Tuning a nanobody against the strands of YabP

The site on YabP, a sporulation protein from Bacillota, posed an awkward chemical problem. Its strands and adjoining loop mixed greasy side chains with acids and amides, so a binder had to cover the hydrocarbon without burying polar groups unpaired. All structures and binding changes here came from computational modelling, and none was measured.

The target sequence was: MNDDLANLGQNIILEDRSKLSISGVEQVDNFNENTISLGTVRGGITIKGEDLNISKLNLEDGNVIIDGTINSITYINKEATGGKGGGFLGKMFK

The starting nanobody, the first running best, was: QVQLVESGGGLVQAGGSLRLSCAASGSISSKATMGWYRQAPGKQRELVAAITSDDRTFYADSVKGRFTLSRDNAKNTVYLQMNSLKPEDTAVYYCNVLDSGEYWGQGTQVTVSS

Predicted starting complex, target first:
Amino acid sequence: MNDDLANLGQNIILEDRSKLSISGVEQVDNFNENTISLGTVRGGITIKGEDLNISKLNLEDGNVIIDGTINSITYINKEATGGKGGGFLGKMFK
Amino acid sequence: QVQLVESGGGLVQAGGSLRLSCAASGSISSKATMGWYRQAPGKQRELVAAITSDDRTFYADSVKGRFTLSRDNAKNTVYLQMNSLKPEDTAVYYCNVLDSGEYWGQGTQVTVSS
Repeated sequence: MNDDLANLGQNIILEDRSKLSISGVEQVDNFNENTISLGTVRGGITIKGEDLNISKLNLEDGNVIIDGTINSITYINKEATGGKGGGFLGKMFK
Repeated sequence: QVQLVESGGGLVQAGGSLRLSCAASGSISSKATMGWYRQAPGKQRELVAAITSDDRTFYADSVKGRFTLSRDNAKNTVYLQMNSLKPEDTAVYYCNVLDSGEYWGQGTQVTVSS
């Protein structure tokens, strides 16, 4: 069904504030122990925390698993950050 | 089924270079994500670098500019060129392939002495 892609576009599951699973991930913009920045089918996501690491990255399925202490998960519009991504192209194709 | 074999680890002085190789036997998806993880004593295993089927690469900030990940699709092999090595790079390095399944190598030790 056409709606299956929209319904399966993204899930975010946070367990015990220490294991974060995100679907619909298309790219990883940067990552270190305090910040992980992702491009996703629903826009950019910035994860802030402590002792963060990516324990699993599967961009074929669009799945990322992040370990560490999660302080925040924030959707951001990426149009201001690079010009490659969704903001500029999103304007052109909407 | 895929089996992964790492090679190229060893002992090197700080500032030196090593090149890790990971050869995959069997079939891997043309869309697999391949990469390297490492685990230092007393620490969790962490992603070092990953490469997508369309050759986009992603690096942990601690290794950017020093490590280069590449892939030779004809040989089903991924390489990690490690330059300007530091003692904090000491770890067991694991190759990883993710497609419809999840595959890990046995690990190869990298030790960087000061």

Numbering runs sequentially along each chain, with no antibody scheme. Every mutation was in the binder, and each mutant was built on the running best and compared with it.

The first mutant was p.Asp99Tyr in CDR3, where the aspartate only grazed target Glu60. Bearing this substitution, the binder was predicted to bind less strongly. No reliable pose emerged, so the contacts offered no explanation.

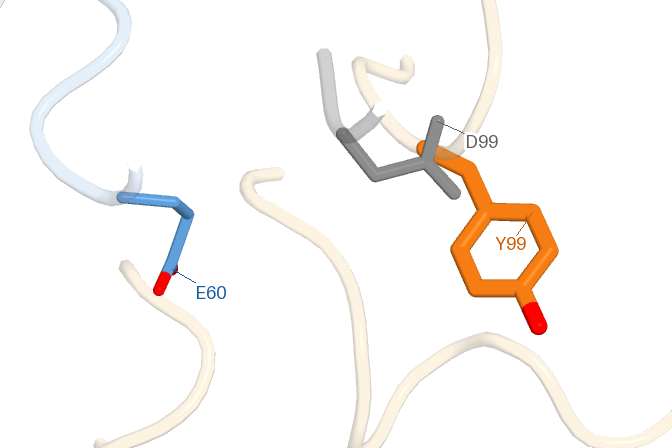
Close-up of p.Asp99Tyr near target Glu60, with the old side chain gray, the new one orange and target residues blue. Throughout, dashed lines are the polar contacts of just the one model drawn; the discussion ignores those that don't recur across predictions.

In CDR2, p.Arg56Glu replaced an arginine that hydrogen-bonded to the backbone of target Glu26. Recognition of the target was expected to deteriorate. The model could not place this mutant with confidence, but glutamate cannot donate that bond and may have been repelled by the target's acid.

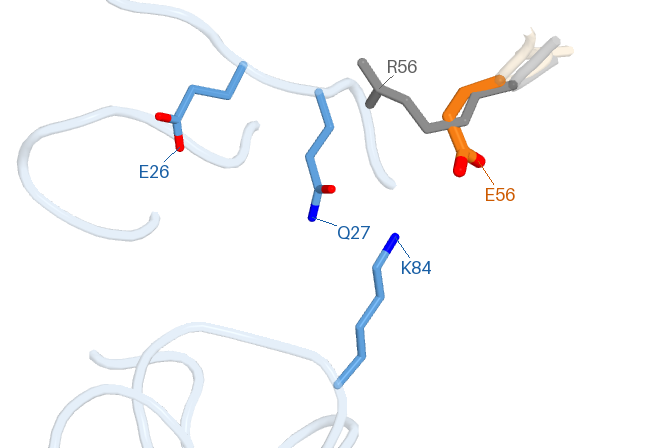
The p.Arg56Glu mutant laid onto the earlier pose, with target Glu26, Gln27 and Lys84.

Next came p.Tyr59Thr in CDR2 with p.Leu98Asn in CDR3. The tyrosine brushed target Phe31, and the leucine rested against target Lys56 and Asn58. The model said the pair left interface strength about the same. Thr59 still brushed Phe31, while Asn98 traded packing for a hydrogen bond to the backbone of target Leu57, possibly an even exchange. Neither mutation was kept.

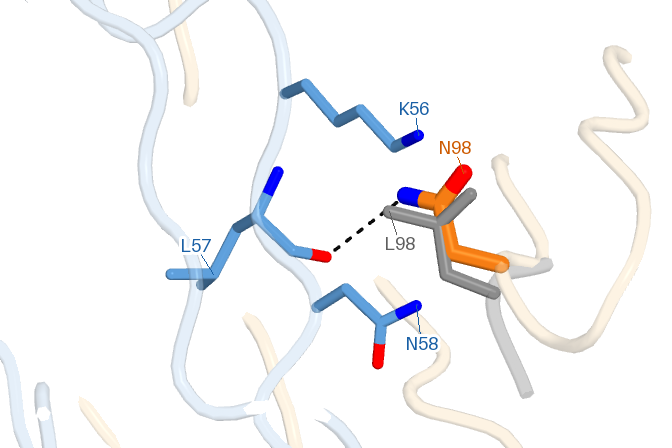
Close-up of p.Leu98Asn with target Lys56, Leu57 and Asn58.

In CDR1, p.Ala32Arg was combined with p.Thr33Tyr. The alanine lightly touched target Glu60, and the threonine skimmed the target from Leu57 to Glu60. Under this variant, interaction was predicted to be disfavoured. There was no dependable pose. The added bulk may have crowded the target loop, though neither mutation could be blamed individually.

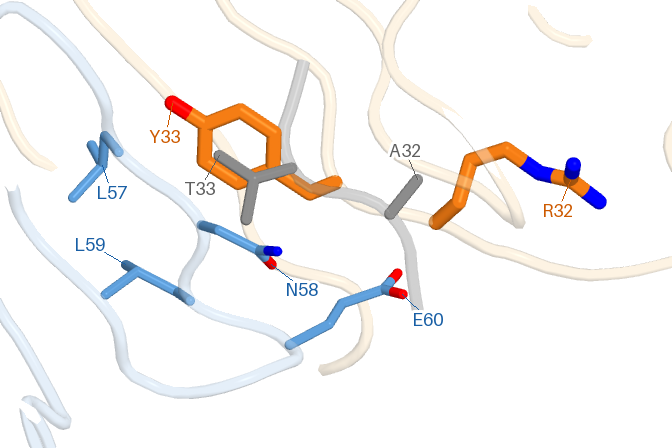
Close-up of p.Thr33Tyr and p.Ala32Arg with target Leu57, Asn58, Leu59 and Glu60.

Another mutant paired p.Thr52Ser in CDR2 with p.Leu98Asn. The threonine lay against target Leu59, and the leucine against target Lys56 and Asn58. Together the mutations boosted predicted affinity, giving a new running best. Ser52 only grazed Leu59, while Asn98 bonded to the backbone of target Leu57 and also packed against Asn58. An amide plausibly suited this exposed backbone, but neither mutation was tried alone, so the credit belonged to the pair.

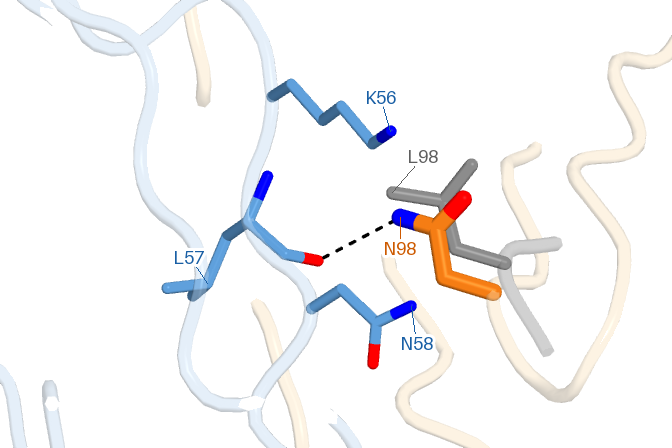
Close-up of p.Leu98Asn beside target Lys56, Leu57 and Asn58.

Then p.Ser29Pro in CDR1 was tried with p.Phe58Trp in CDR2. The serine had no lasting target contact, while the phenylalanine covered target Gln27, Val28 and Leu59. With both substitutions, the modelled binder bound less strongly. Pro29 stayed clear of the target. Trp58 packed against Val28 and Leu59 and bonded to the Val28 backbone, but binder Arg56 lost its bond to target Glu26. The larger ring may have displaced its neighbours, although the proline could also have contributed.

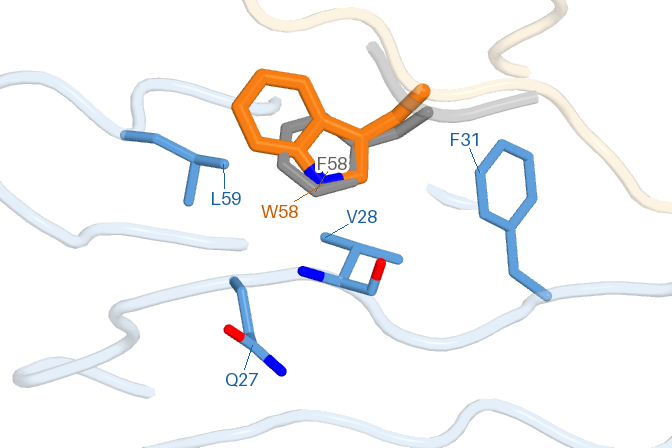
Close-up of p.Phe58Trp with target Gln27, Val28, Phe31 and Leu59.

The mutation p.Phe58Arg replaced that same ring over target Gln27, Val28 and Leu59. Predicted recognition deteriorated sharply. No trustworthy pose was found, but a long, charged side chain was probably a poor fit for this largely greasy patch.

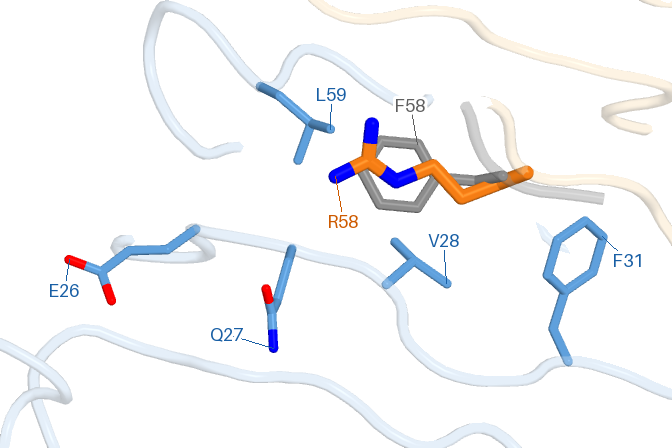
Close-up of p.Phe58Arg with target Glu26, Gln27, Val28, Phe31 and Leu59.

Next door, p.Tyr59Ile changed the tyrosine that brushed target Phe31. The model said this weakened the interface. Isoleucine made the same glancing contact, which left the loss unexplained.

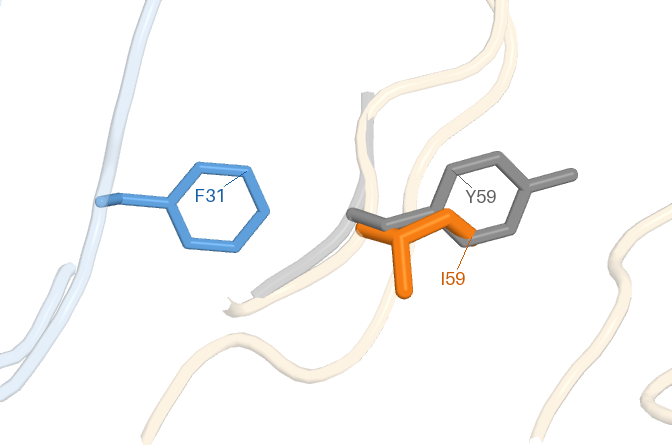
Close-up of p.Tyr59Ile with target Phe31.

At the base of CDR3, p.Asn96Trp replaced a residue with no persistent target contact. Under this variant, interaction was expected to be strongly disfavoured. The pose became uncertain, so it was only a guess that the indole had too little room.

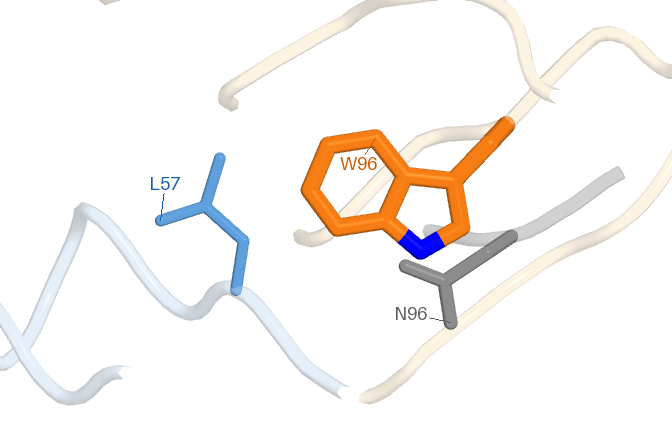
Close-up of p.Asn96Trp with target Leu57.

In CDR1, p.Ala32Ser changed an alanine that, in the running best, made no regular contact with the target. The mutation raised predicted affinity and was carried forward. Ser32 lightly touched target Glu60. A small hydroxyl may have suited that polar neighbourhood, though so faint a contact explained little.

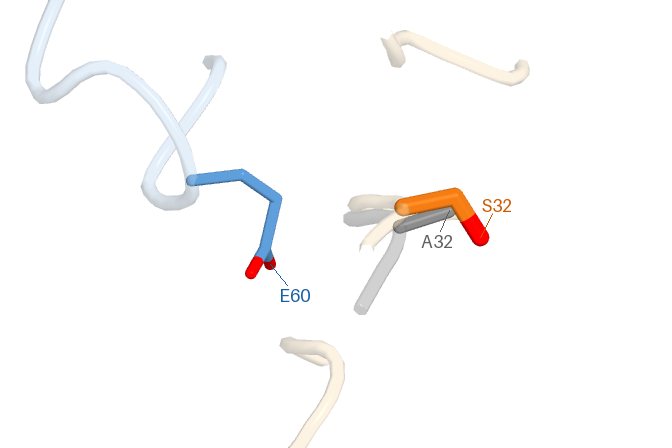
Close-up of p.Ala32Ser with target Glu60.

The mutation p.Phe58Ala removed the ring lying across target Gln27, Val28 and Leu59. Bearing it, the binder was predicted to bind much more strongly, and this became the running best. Ala58 packed against Val28 alone, and the framework's hydrogen bonds rearranged. Binder Tyr37 switched from the backbone of target Leu57 to that of Ser55. Binder Leu47 gave up its backbone pairing with target Ile54, and both it and binder Arg45 bonded through their backbones to target Asn53. The ring had probably kept the surfaces from settling together, which would also fit the results with tryptophan and arginine.

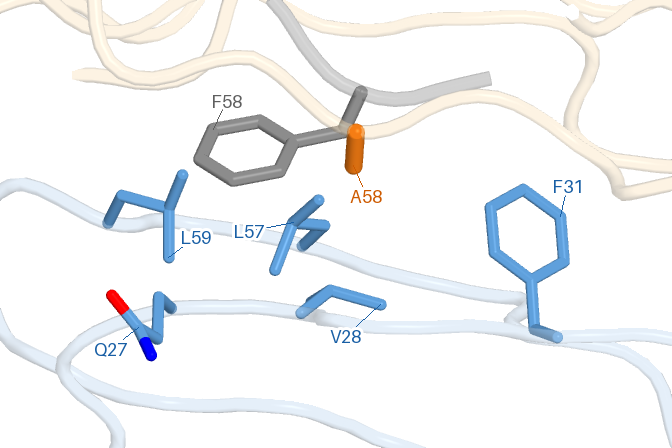
Close-up of p.Phe58Ala with target Gln27, Val28, Phe31, Leu57 and Leu59.

In CDR2, p.Ser53Arg replaced a serine that hydrogen-bonded to target Glu60 through both backbone and side chain. Recognition was expected to suffer badly. Arg53 kept only the backbone bond and formed no salt bridge. Binder Thr33 gained packing against target Leu59 but lost its bond to Glu60, and binder Asp99 lost its backbone bond to target Asn58. The long side chain seemed to disrupt a close-fitting polar network.

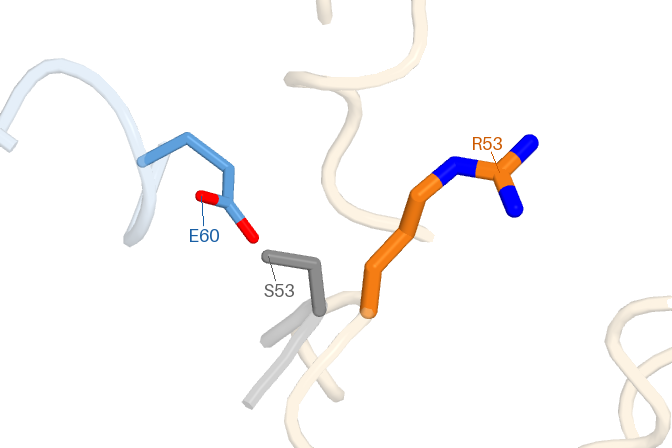
Close-up of p.Ser53Arg with target Glu60.

Further along CDR2, p.Thr57His changed a residue that just reached target Val28. The model said interface strength stayed about the same, and the mutation was not kept. Histidine made equally little contact, suggesting a peripheral position.

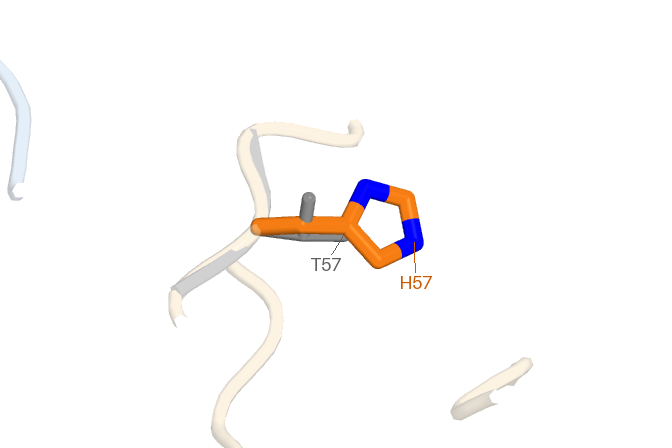
Close-up of p.Thr57His, with no target residue near enough to be drawn.

The next mutant combined p.Lys31Asn in CDR1 with p.Arg56Ser in CDR2. The lysine lay against target Glu60, while the arginine bonded to the backbones of target Glu26 and Leu59 and packed against Leu59. Under this variant, modelled interaction was heavily disfavoured. Asn31 only grazed Glu60, and Ser56 had no stable contact. The pose shifted, and the framework bonds to target Asn53 and Ser55 disappeared. Losing the arginine's reach probably mattered, given the earlier glutamate result, but the lysine's share could not be separated.

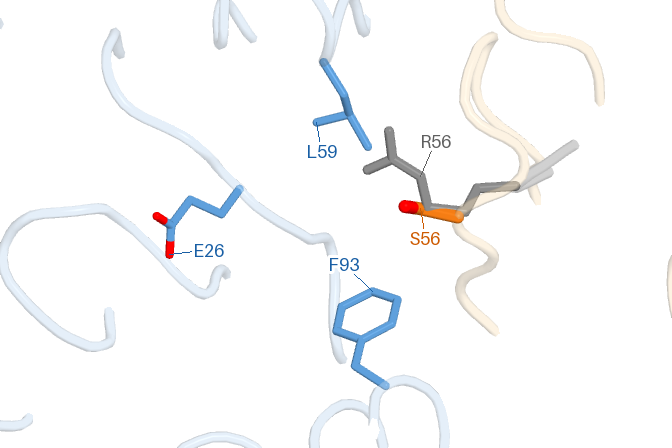
Close-up of p.Arg56Ser with target Glu26, Leu59 and Phe93.

With p.Ser53Asp, an acid replaced the serine bonded to target Glu60. The mutation compromised predicted affinity. Asp53 kept the backbone bond and packed against Glu60, but both it and binder Asp54 now held negative charge close to that glutamate, and binder Thr33 lost its bond to it. Repulsion likely added to the cost of losing the serine hydroxyl.

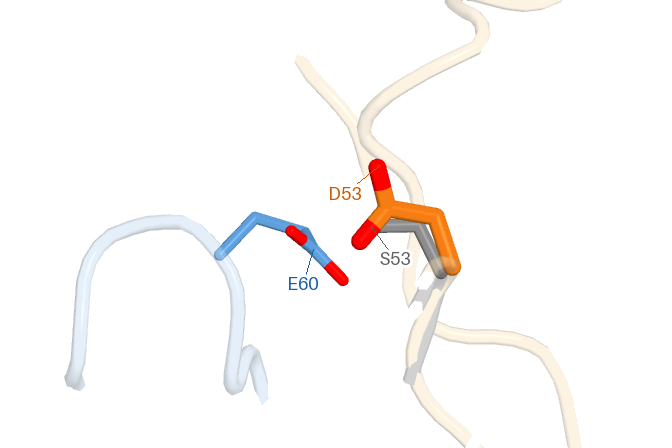
Close-up of p.Ser53Asp with target Glu60.

In CDR1, p.Ser32Tyr came with p.Thr33Arg. The serine brushed target Glu60, and the threonine hydrogen-bonded to Glu60 and the backbone of target Leu59. With these substitutions, computed binding was far weaker. Tyr32 still only brushed Glu60. Arg33 formed a salt bridge with it, bonded to the backbone of target Leu57 and packed against Leu57 and Asn58. However, binder Arg56 lost its bond to Leu59, binder Asp99 lost its bond to Asn58, and binder Asn98 shifted its packing from Asn58 to target Lys56. The bulkier pair apparently disturbed more than a salt bridge could repay.

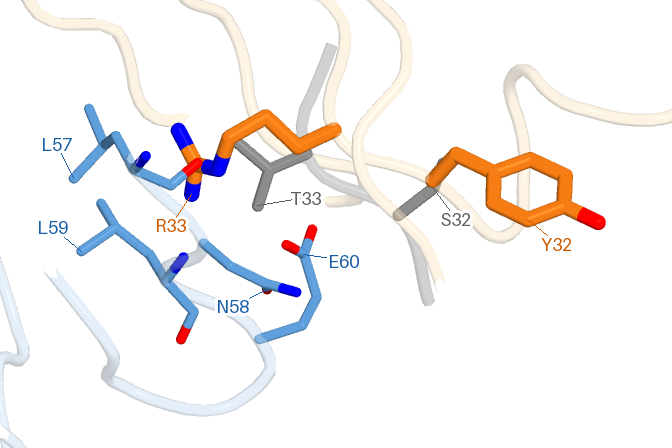
Close-up of p.Thr33Arg and p.Ser32Tyr with target Leu57, Asn58, Leu59 and Glu60.

Another pairing was p.Ser32Gly in CDR1 with p.Ala50Tyr in CDR2, whose original residues lightly touched target Glu60 and Leu57, respectively. Predicted recognition deteriorated greatly. Gly32 made a backbone bond to Glu60, and Tyr50 bonded to the backbone of target Val28 while packing against Val28, Leu57 and Leu59. Yet binder Tyr37 reverted from target Ser55 to Leu57, and the framework's backbone bonds to target Asn53 vanished. The tyrosine may have refilled the space cleared at binder position 58, though an effect of the glycine could not be excluded.

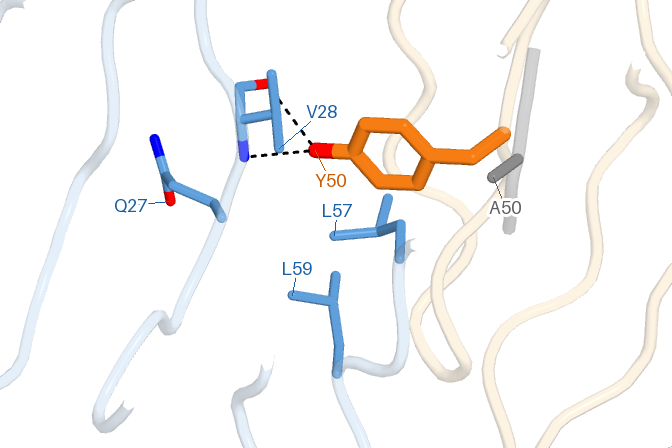
Close-up of p.Ala50Tyr with target Gln27, Val28, Leu57 and Leu59.

The mutation p.Ser53Lys put an amine in place of the hydroxyl bonded to target Glu60. The model said this severely weakened the interface. Only the backbone bond survived at that position. Binder Thr33 lost its bond to Glu60, binder Arg56 its packing against target Leu59, and binder Asp99 its bond to target Asn58. Since replacements of either charge fared worse, serine's small size and hydroxyl probably mattered more than charge pairing.

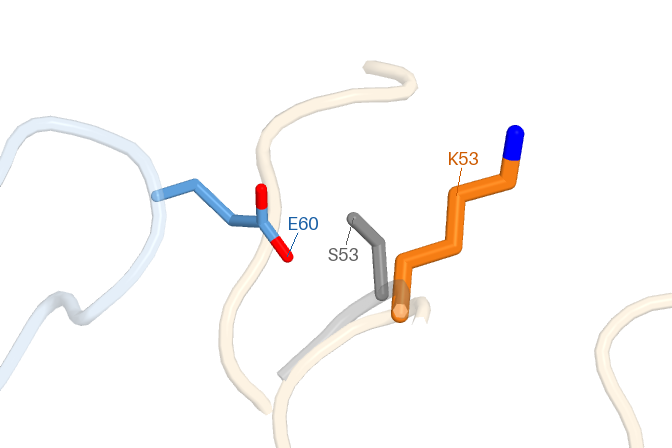
Close-up of p.Ser53Lys with target Glu60.

The overall best design carried p.Ala32Ser, p.Thr52Ser, p.Phe58Ala and p.Leu98Asn. It had a confidently modelled interface and was predicted to bind far better than the start.

Its sequence was: QVQLVESGGGLVQAGGSLRLSCAASGSISSKSTMGWYRQAPGKQRELVAAISSDDRTAYADSVKGRFTLSRDNAKNTVYLQMNSLKPEDTAVYYCNVNDSGEYWGQGTQVTVSS

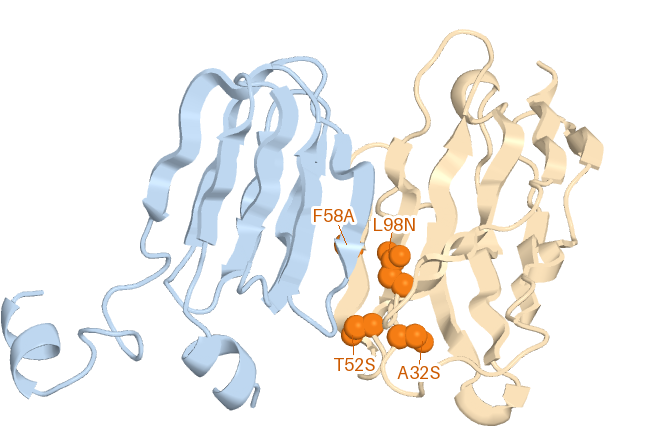
The whole final complex, with the target pale blue, the binder pale orange and side chains differing from the start as orange spheres.

Overall, the predictions favoured a close fit with well-placed hydrogen bonds. Around target Val28 and Leu59, that meant small binder residues, above all Ala58, alongside Ala50 and Ser52, with the long Arg56 donating bonds to the target backbone at Glu26 and Leu59. Target Glu60 was best served by the compact hydroxyls of binder Thr33 and Ser53, with Ser32 nearby and Lys31 alongside. In CDR3, the Asn98 amide and Asp99 backbone met target Leu57 and Asn58.

The framework, never mutated here, carried the rest. Binder Leu47 and Ala60 gave target Phe31 nonpolar cover, binder Asp61 bonded to target Phe31 and Asn32, and binder Lys64 reached the backbone of target Asp29. Binder Tyr37 bonded to target Ser55, and the binder backbone at Arg45 and Leu47 to target Asn53.

The predictions argued against bulk at binder positions 58 and 96, either charge at 53, an acid at 56, isoleucine at 59 and tyrosine at 99. On evidence from paired mutations only, they also discouraged large residues at 32, 33 and 50. They favoured keeping the surrounding hydrogen bonds intact over adding a ring or salt bridge at their expense.